Designing a minibinder against a Xanthomonadaceae DUF3024 protein

The target is a DUF3024 domain-containing protein from Xanthomonadaceae.

Target sequence: MTNFMRNLIHRFRNVVRPRFRIIEVEDDFPEMMESRALYVLSEDGDTWAAAMVCPCGCRTVLHLNLIADQRPCWYLNRQGGGSLTPSVWRRDNCGAHFWFRGGRVYWTPDQPHTLMRDLRLWRG

Starting binder: DEEKRQRHYVRNALILVKAGAPGDTPRLEVLADKIEALLARGEDPRAFAERLKPVFREVMRLQYPEQ

All structures and binding changes here are computed predictions, not laboratory measurements.

Problem: What happens with histidine in place of Ile15, in the binder's first helix, and valine in place of Pro65, in its tail?

Solution: The pair is predicted to bind far better and is carried forward. His15 keeps isoleucine's packing against target Phe29, Trp48 and His63 and adds a hydrogen bond to Asp28. Val65 rests against target Trp89 and Arg91 and forms a backbone hydrogen bond with Trp89, plausibly helped by the amide hydrogen that proline lacks. Either mutation could be responsible.

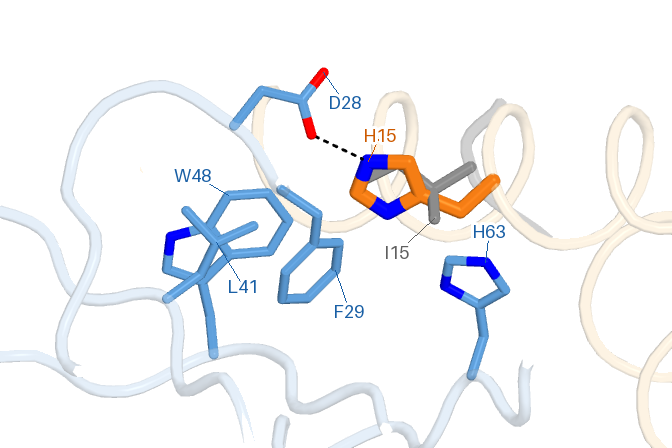
Histidine in place of Ile15 near target Asp28, Phe29, Trp48 and His63, with the old side chain gray, the new one orange and the target blue. Throughout, dashed lines are the polar contacts of just the one model drawn; the text counts only contacts that most of the models share.

Problem: How does the binder fare with asparagine in place of Arg7, leucine in place of His8 and tryptophan in place of the tail's Gln67?

Solution: The modelled interaction gets much weaker. Asn7 loses the salt bridge to target Glu43, Leu8 cannot hydrogen-bond to target Glu43 or Trp48, and Trp67 gives up hydrogen bonds to target Ser87. Packing at 8 and 67 survives, suggesting that the polar contacts matter.

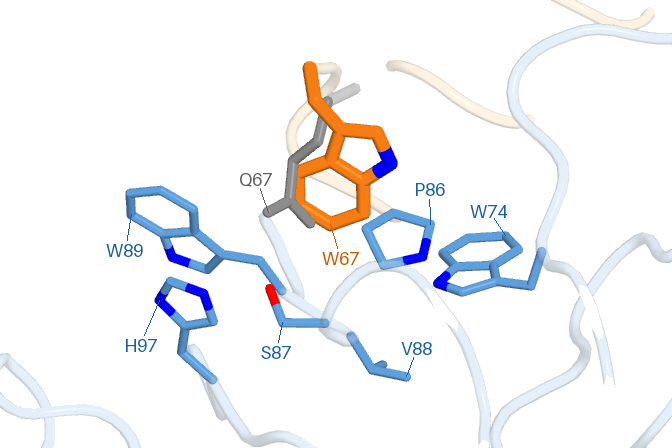
Tryptophan in place of Gln67, near target Pro86, Ser87 and Trp89.

Problem: What about glutamate in place of Asp33, in the second helix?

Solution: Predicted binding is essentially unchanged, so Asp33 stays. The charge is the same, and neither side chain makes steady contact with the target.

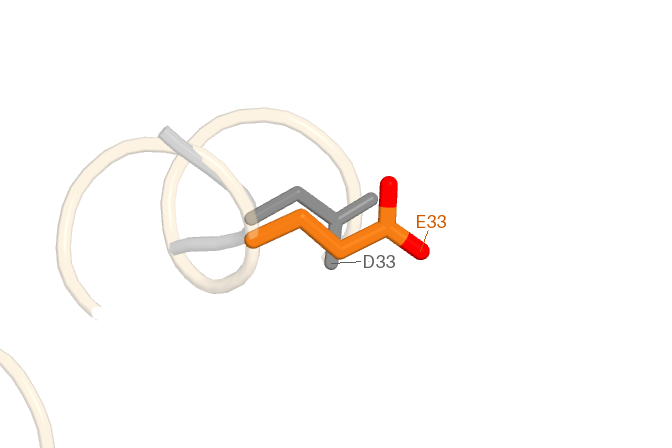
Glutamate in place of Asp33, with no target residue close enough to draw.

Problem: What does glutamine in place of Asn12, in the first helix, do?

Solution: It is strongly disfavored by the calculation. Gln12 still hydrogen-bonds to the backbone of target Trp48, but only packs against target Asn65, where asparagine made a hydrogen bond. Salt bridges from binder Lys4, Arg7 and Arg11 also vanish, so the longer side chain may nudge the helix out of position.

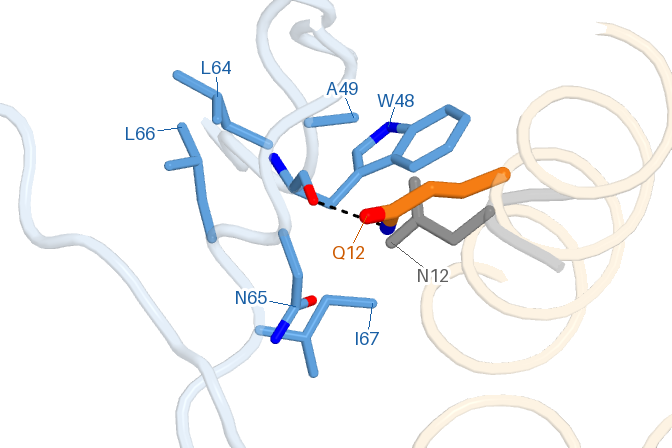
Glutamine in place of Asn12, near target Trp48, Ala49 and Asn65.

Problem: What follows from leucine in place of Arg7, isoleucine in place of His8 and, in the third helix, arginine in place of Met60?

Solution: This variant is predicted to bind far worse, and it cannot be placed reliably on the target. The mutations remove polar partners of target Glu43 and put a charge where methionine lay against target Pro72 and Trp74. Any of these could contribute.

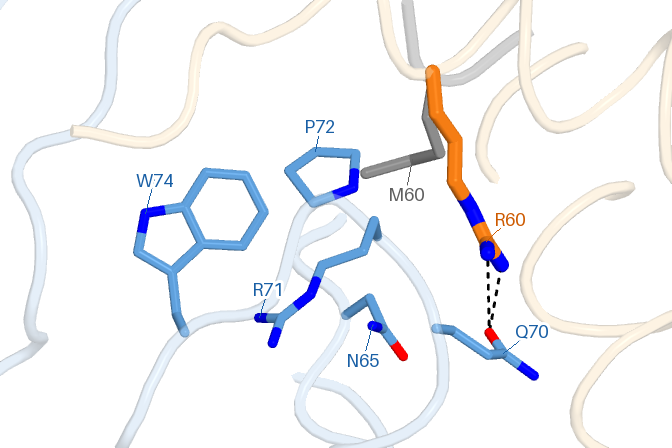
Arginine in place of Met60, near target Arg71, Pro72 and Trp74.

Problem: How about phenylalanine in place of His15 with glutamine in place of the tail's Tyr64?

Solution: The pair is expected to reduce affinity sharply, and the binder's position becomes uncertain. Phenylalanine cannot make histidine's hydrogen bond to target Asp28. Glutamine lacks the ring that lay against target Leu64, Trp74, Val88 and Arg90, a plausible but untested cause.

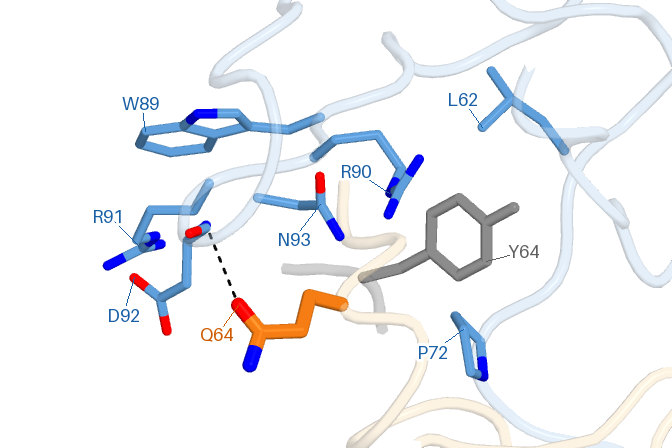
Glutamine in place of Tyr64, near target Pro72, Trp89 and Arg90.

Problem: What does valine in place of Arg7 do alone?

Solution: The modelled interaction gets weaker. Short, uncharged valine cannot pair with target Glu43, and the salt bridges from binder Lys4 to target Asp46 and binder Arg11 to target Asp28 go too. Arg7 probably helps hold the helix against this acidic surface.

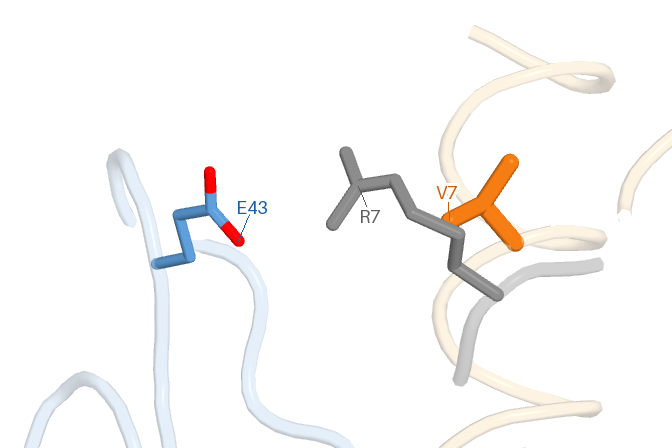
Valine in place of Arg7, near target Glu43.

Problem: What comes of methionine in place of Gln63, ending the third helix, and leucine in place of the tail's Glu66?

Solution: The calculation shows no clear preference, and neither is kept. Met63 preserves the backbone hydrogen bond with target Arg91, which needs no particular side chain, and the packing against Asp92. Leu66 settles against target Pro72, which glutamate only grazed, to no evident benefit.

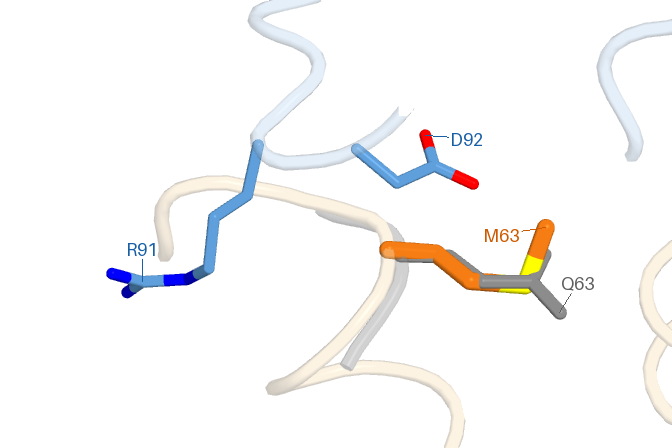
Methionine in place of Gln63, near target Arg91 and Asp92.

Problem: How does the first helix take arginine in place of Lys4, tyrosine in place of Arg7 and lysine in place of Leu16?

Solution: The design is predicted to bind much worse. Arg4 pairs with target Glu43 instead of Asp46, Tyr7 makes no lasting contact, and Lys16 lies against target His63 as leucine did. Losing Arg7 probably contributes, given the valine trial.

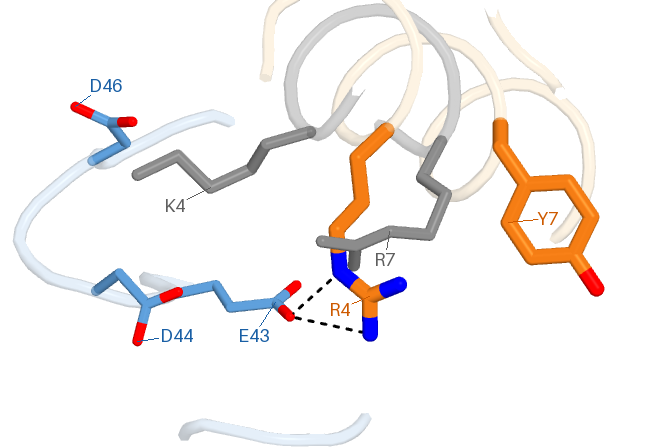
Arginine in place of Lys4 and tyrosine in place of Arg7, near target Glu43, Asp44 and Asp46.

Problem: What happens with asparagine in place of Phe56, in the third helix, and valine in place of Tyr64?

Solution: These mutations are expected to reduce affinity. Asn56 loses phenylalanine's contact with target Asn65. Val64 still touches target Trp74 and Arg90, but loses Leu64, Val88 and the hydrogen bond to the His63 backbone. The smaller side chains seem to leave this surface underfilled.

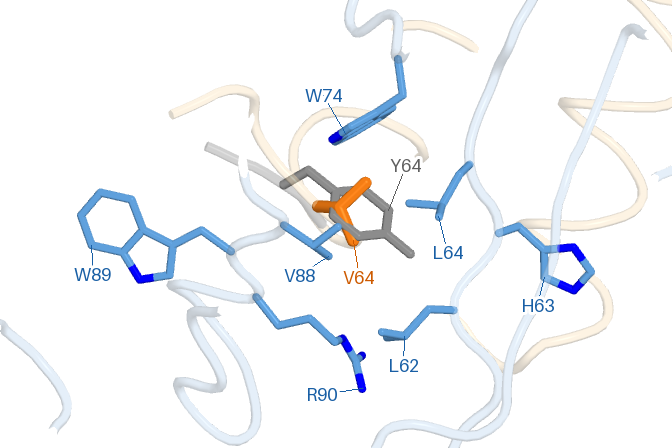
Valine in place of Tyr64, near target His63, Trp74, Val88 and Arg90.

Problem: What about glutamine in place of Arg61, in the third helix?

Solution: The modelled interaction gets much stronger, making this the best design so far. Both residues hydrogen-bond to target Arg91 through the backbone, so direct contacts explain little. Removing a positive charge near that arginine may ease repulsion. Binder Phe56 also gains contact with target Arg71.

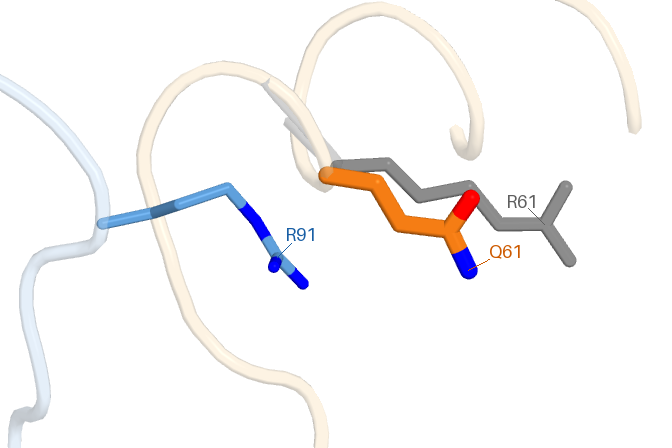
Glutamine in place of Arg61, near target Arg91.

Problem: What is the effect of arginine in place of Lys4, tyrosine in place of Leu14 and isoleucine in place of His15, all in the first helix?

Solution: The calculation heavily disfavors the combination. Arg4 adds a salt bridge to target Asp44, position 14 stays clear of the target, and Ile15 loses histidine's contacts with target Asp28 and Phe29. This trial cannot separate their effects.

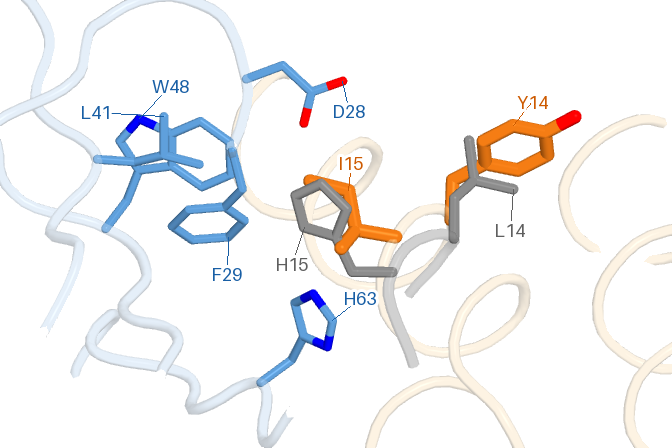
Isoleucine in place of His15 and tyrosine in place of Leu14, with target Asp28, Phe29, Trp48 and His63.

Problem: And arginine in place of Lys4 by itself?

Solution: It is predicted to bind far worse. The contacts do not explain why, since arginine keeps lysine's interactions with target Glu43 and Asp46 and adds a salt bridge to Asp44. This mutation could account for the previous trial's result.

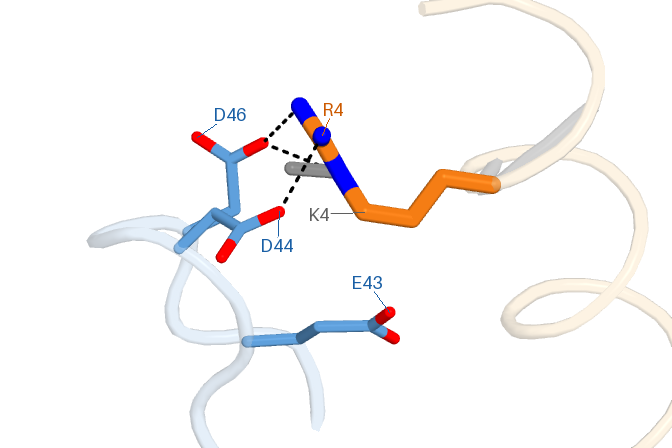
Arginine in place of Lys4, near target Glu43, Asp44 and Asp46.

Problem: What happens with isoleucine in place of His15, aspartate in place of Pro26 in the second helix, and glutamate in place of Arg51 in the third?

Solution: Together they are expected to enhance affinity, and all are carried forward. Ile15 gives up the hydrogen bond to target Asp28 but keeps the packing against Phe29, Trp48 and His63, so histidine appears dispensable. Positions 26 and 51 have no steady target contact before or after, while binder Lys53 gains a salt bridge to target Asp69. No single mutation can take the credit.

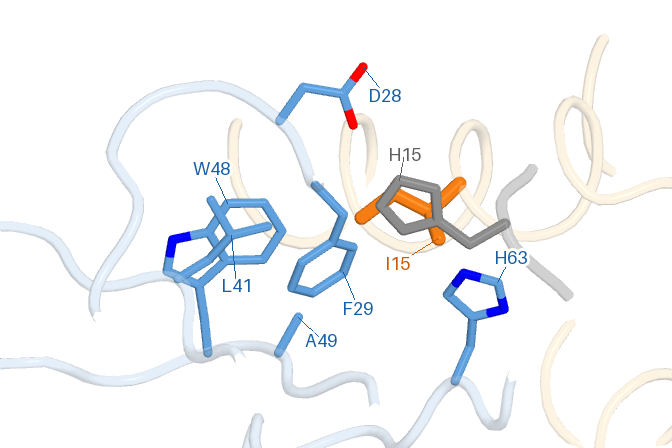
Isoleucine in place of His15, near target Asp28, Phe29, Trp48 and His63.

Problem: How does histidine in place of Arg11, in the first helix, fare?

Solution: Predicted binding is much weaker. Arginine hydrogen-bonds to the backbone of target Asp27 and lies against Trp48, whereas histidine only brushes them, probably because it is too short. Binder Asn12 and Ile15 also lose their packing against target Trp48.

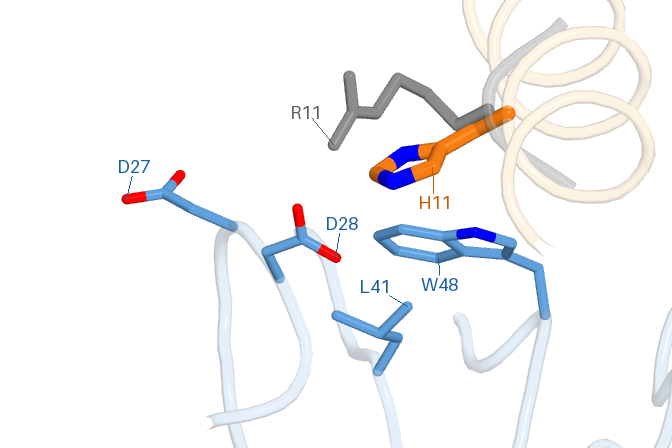
Histidine in place of Arg11, near target Asp27, Asp28 and Trp48.

Problem: What does arginine in place of Lys4 do in the current design?

Solution: The calculation again strongly disfavors it. This time its salt bridge moves from target Asp46 to Asp44. That shift cannot be the whole explanation, because arginine fared poorly even when it kept Asp46.

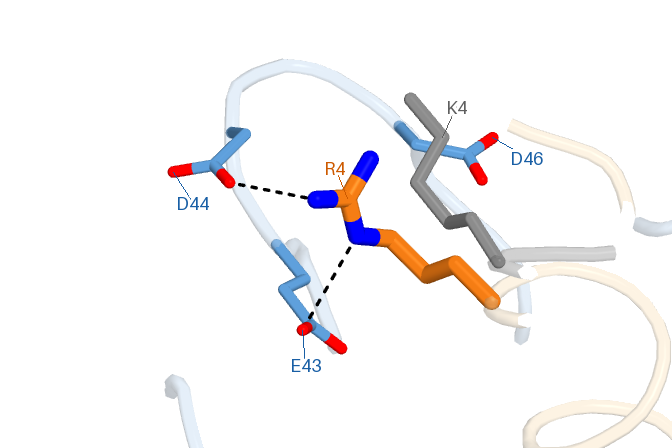
Arginine in place of Lys4, with target Glu43, Asp44 and Asp46.

Problem: What about leucine in place of Val65, in the tail?

Solution: The modelled interaction stays about the same, and valine remains. Leucine makes the same backbone hydrogen bond with target Trp89 and the same packing against Trp89 and Arg91, so its extra bulk seems to add nothing.

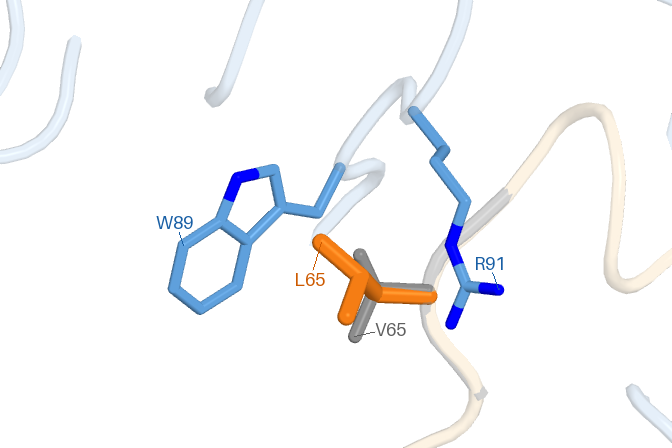
Leucine in place of Val65, near target Trp89 and Arg91.

The best design overall differs from the start at Asp26, Glu51, Gln61 and Val65. It is predicted to bind far better, with a confidently modelled interface.

Final binder: DEEKRQRHYVRNALILVKAGAPGDTDRLEVLADKIEALLARGEDPRAFAEELKPVFREVMQLQYVEQ

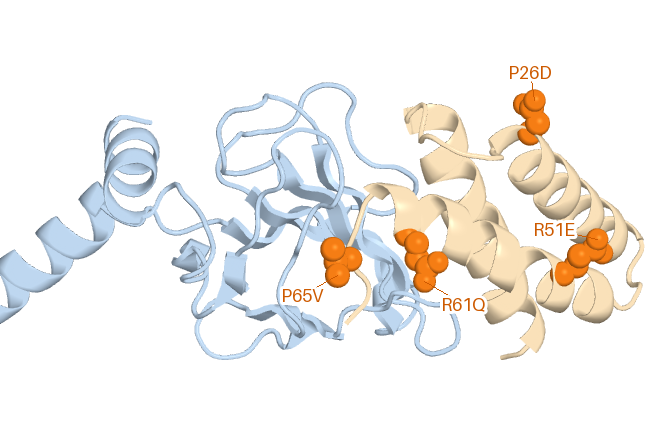
The final complex, with the target pale blue, the binder pale orange and side chains that differ from the start as orange spheres.

The predictions favor a first helix that meets the target's acidic residues with lysine at 4 and arginine at 7 and 11. Around target Trp48, they favor short, polar asparagine at 12 and accept isoleucine or histidine at 15. Further along, they favor neutral glutamine over arginine at 61, near target Arg91, and accept valine or leucine at 65, whose backbone pairs with target Trp89.

Hydrogen-bonding His8 and Gln67, hydrophobic Met60 and aromatic Phe56 and Tyr64 also look worth keeping in the binder, though they were changed only alongside other residues. The calculations argue against arginine at 4, uncharged replacements at 7, histidine at 11 and glutamine at 12. Even a swap that preserves charge or adds a salt bridge can weaken predicted binding to this target.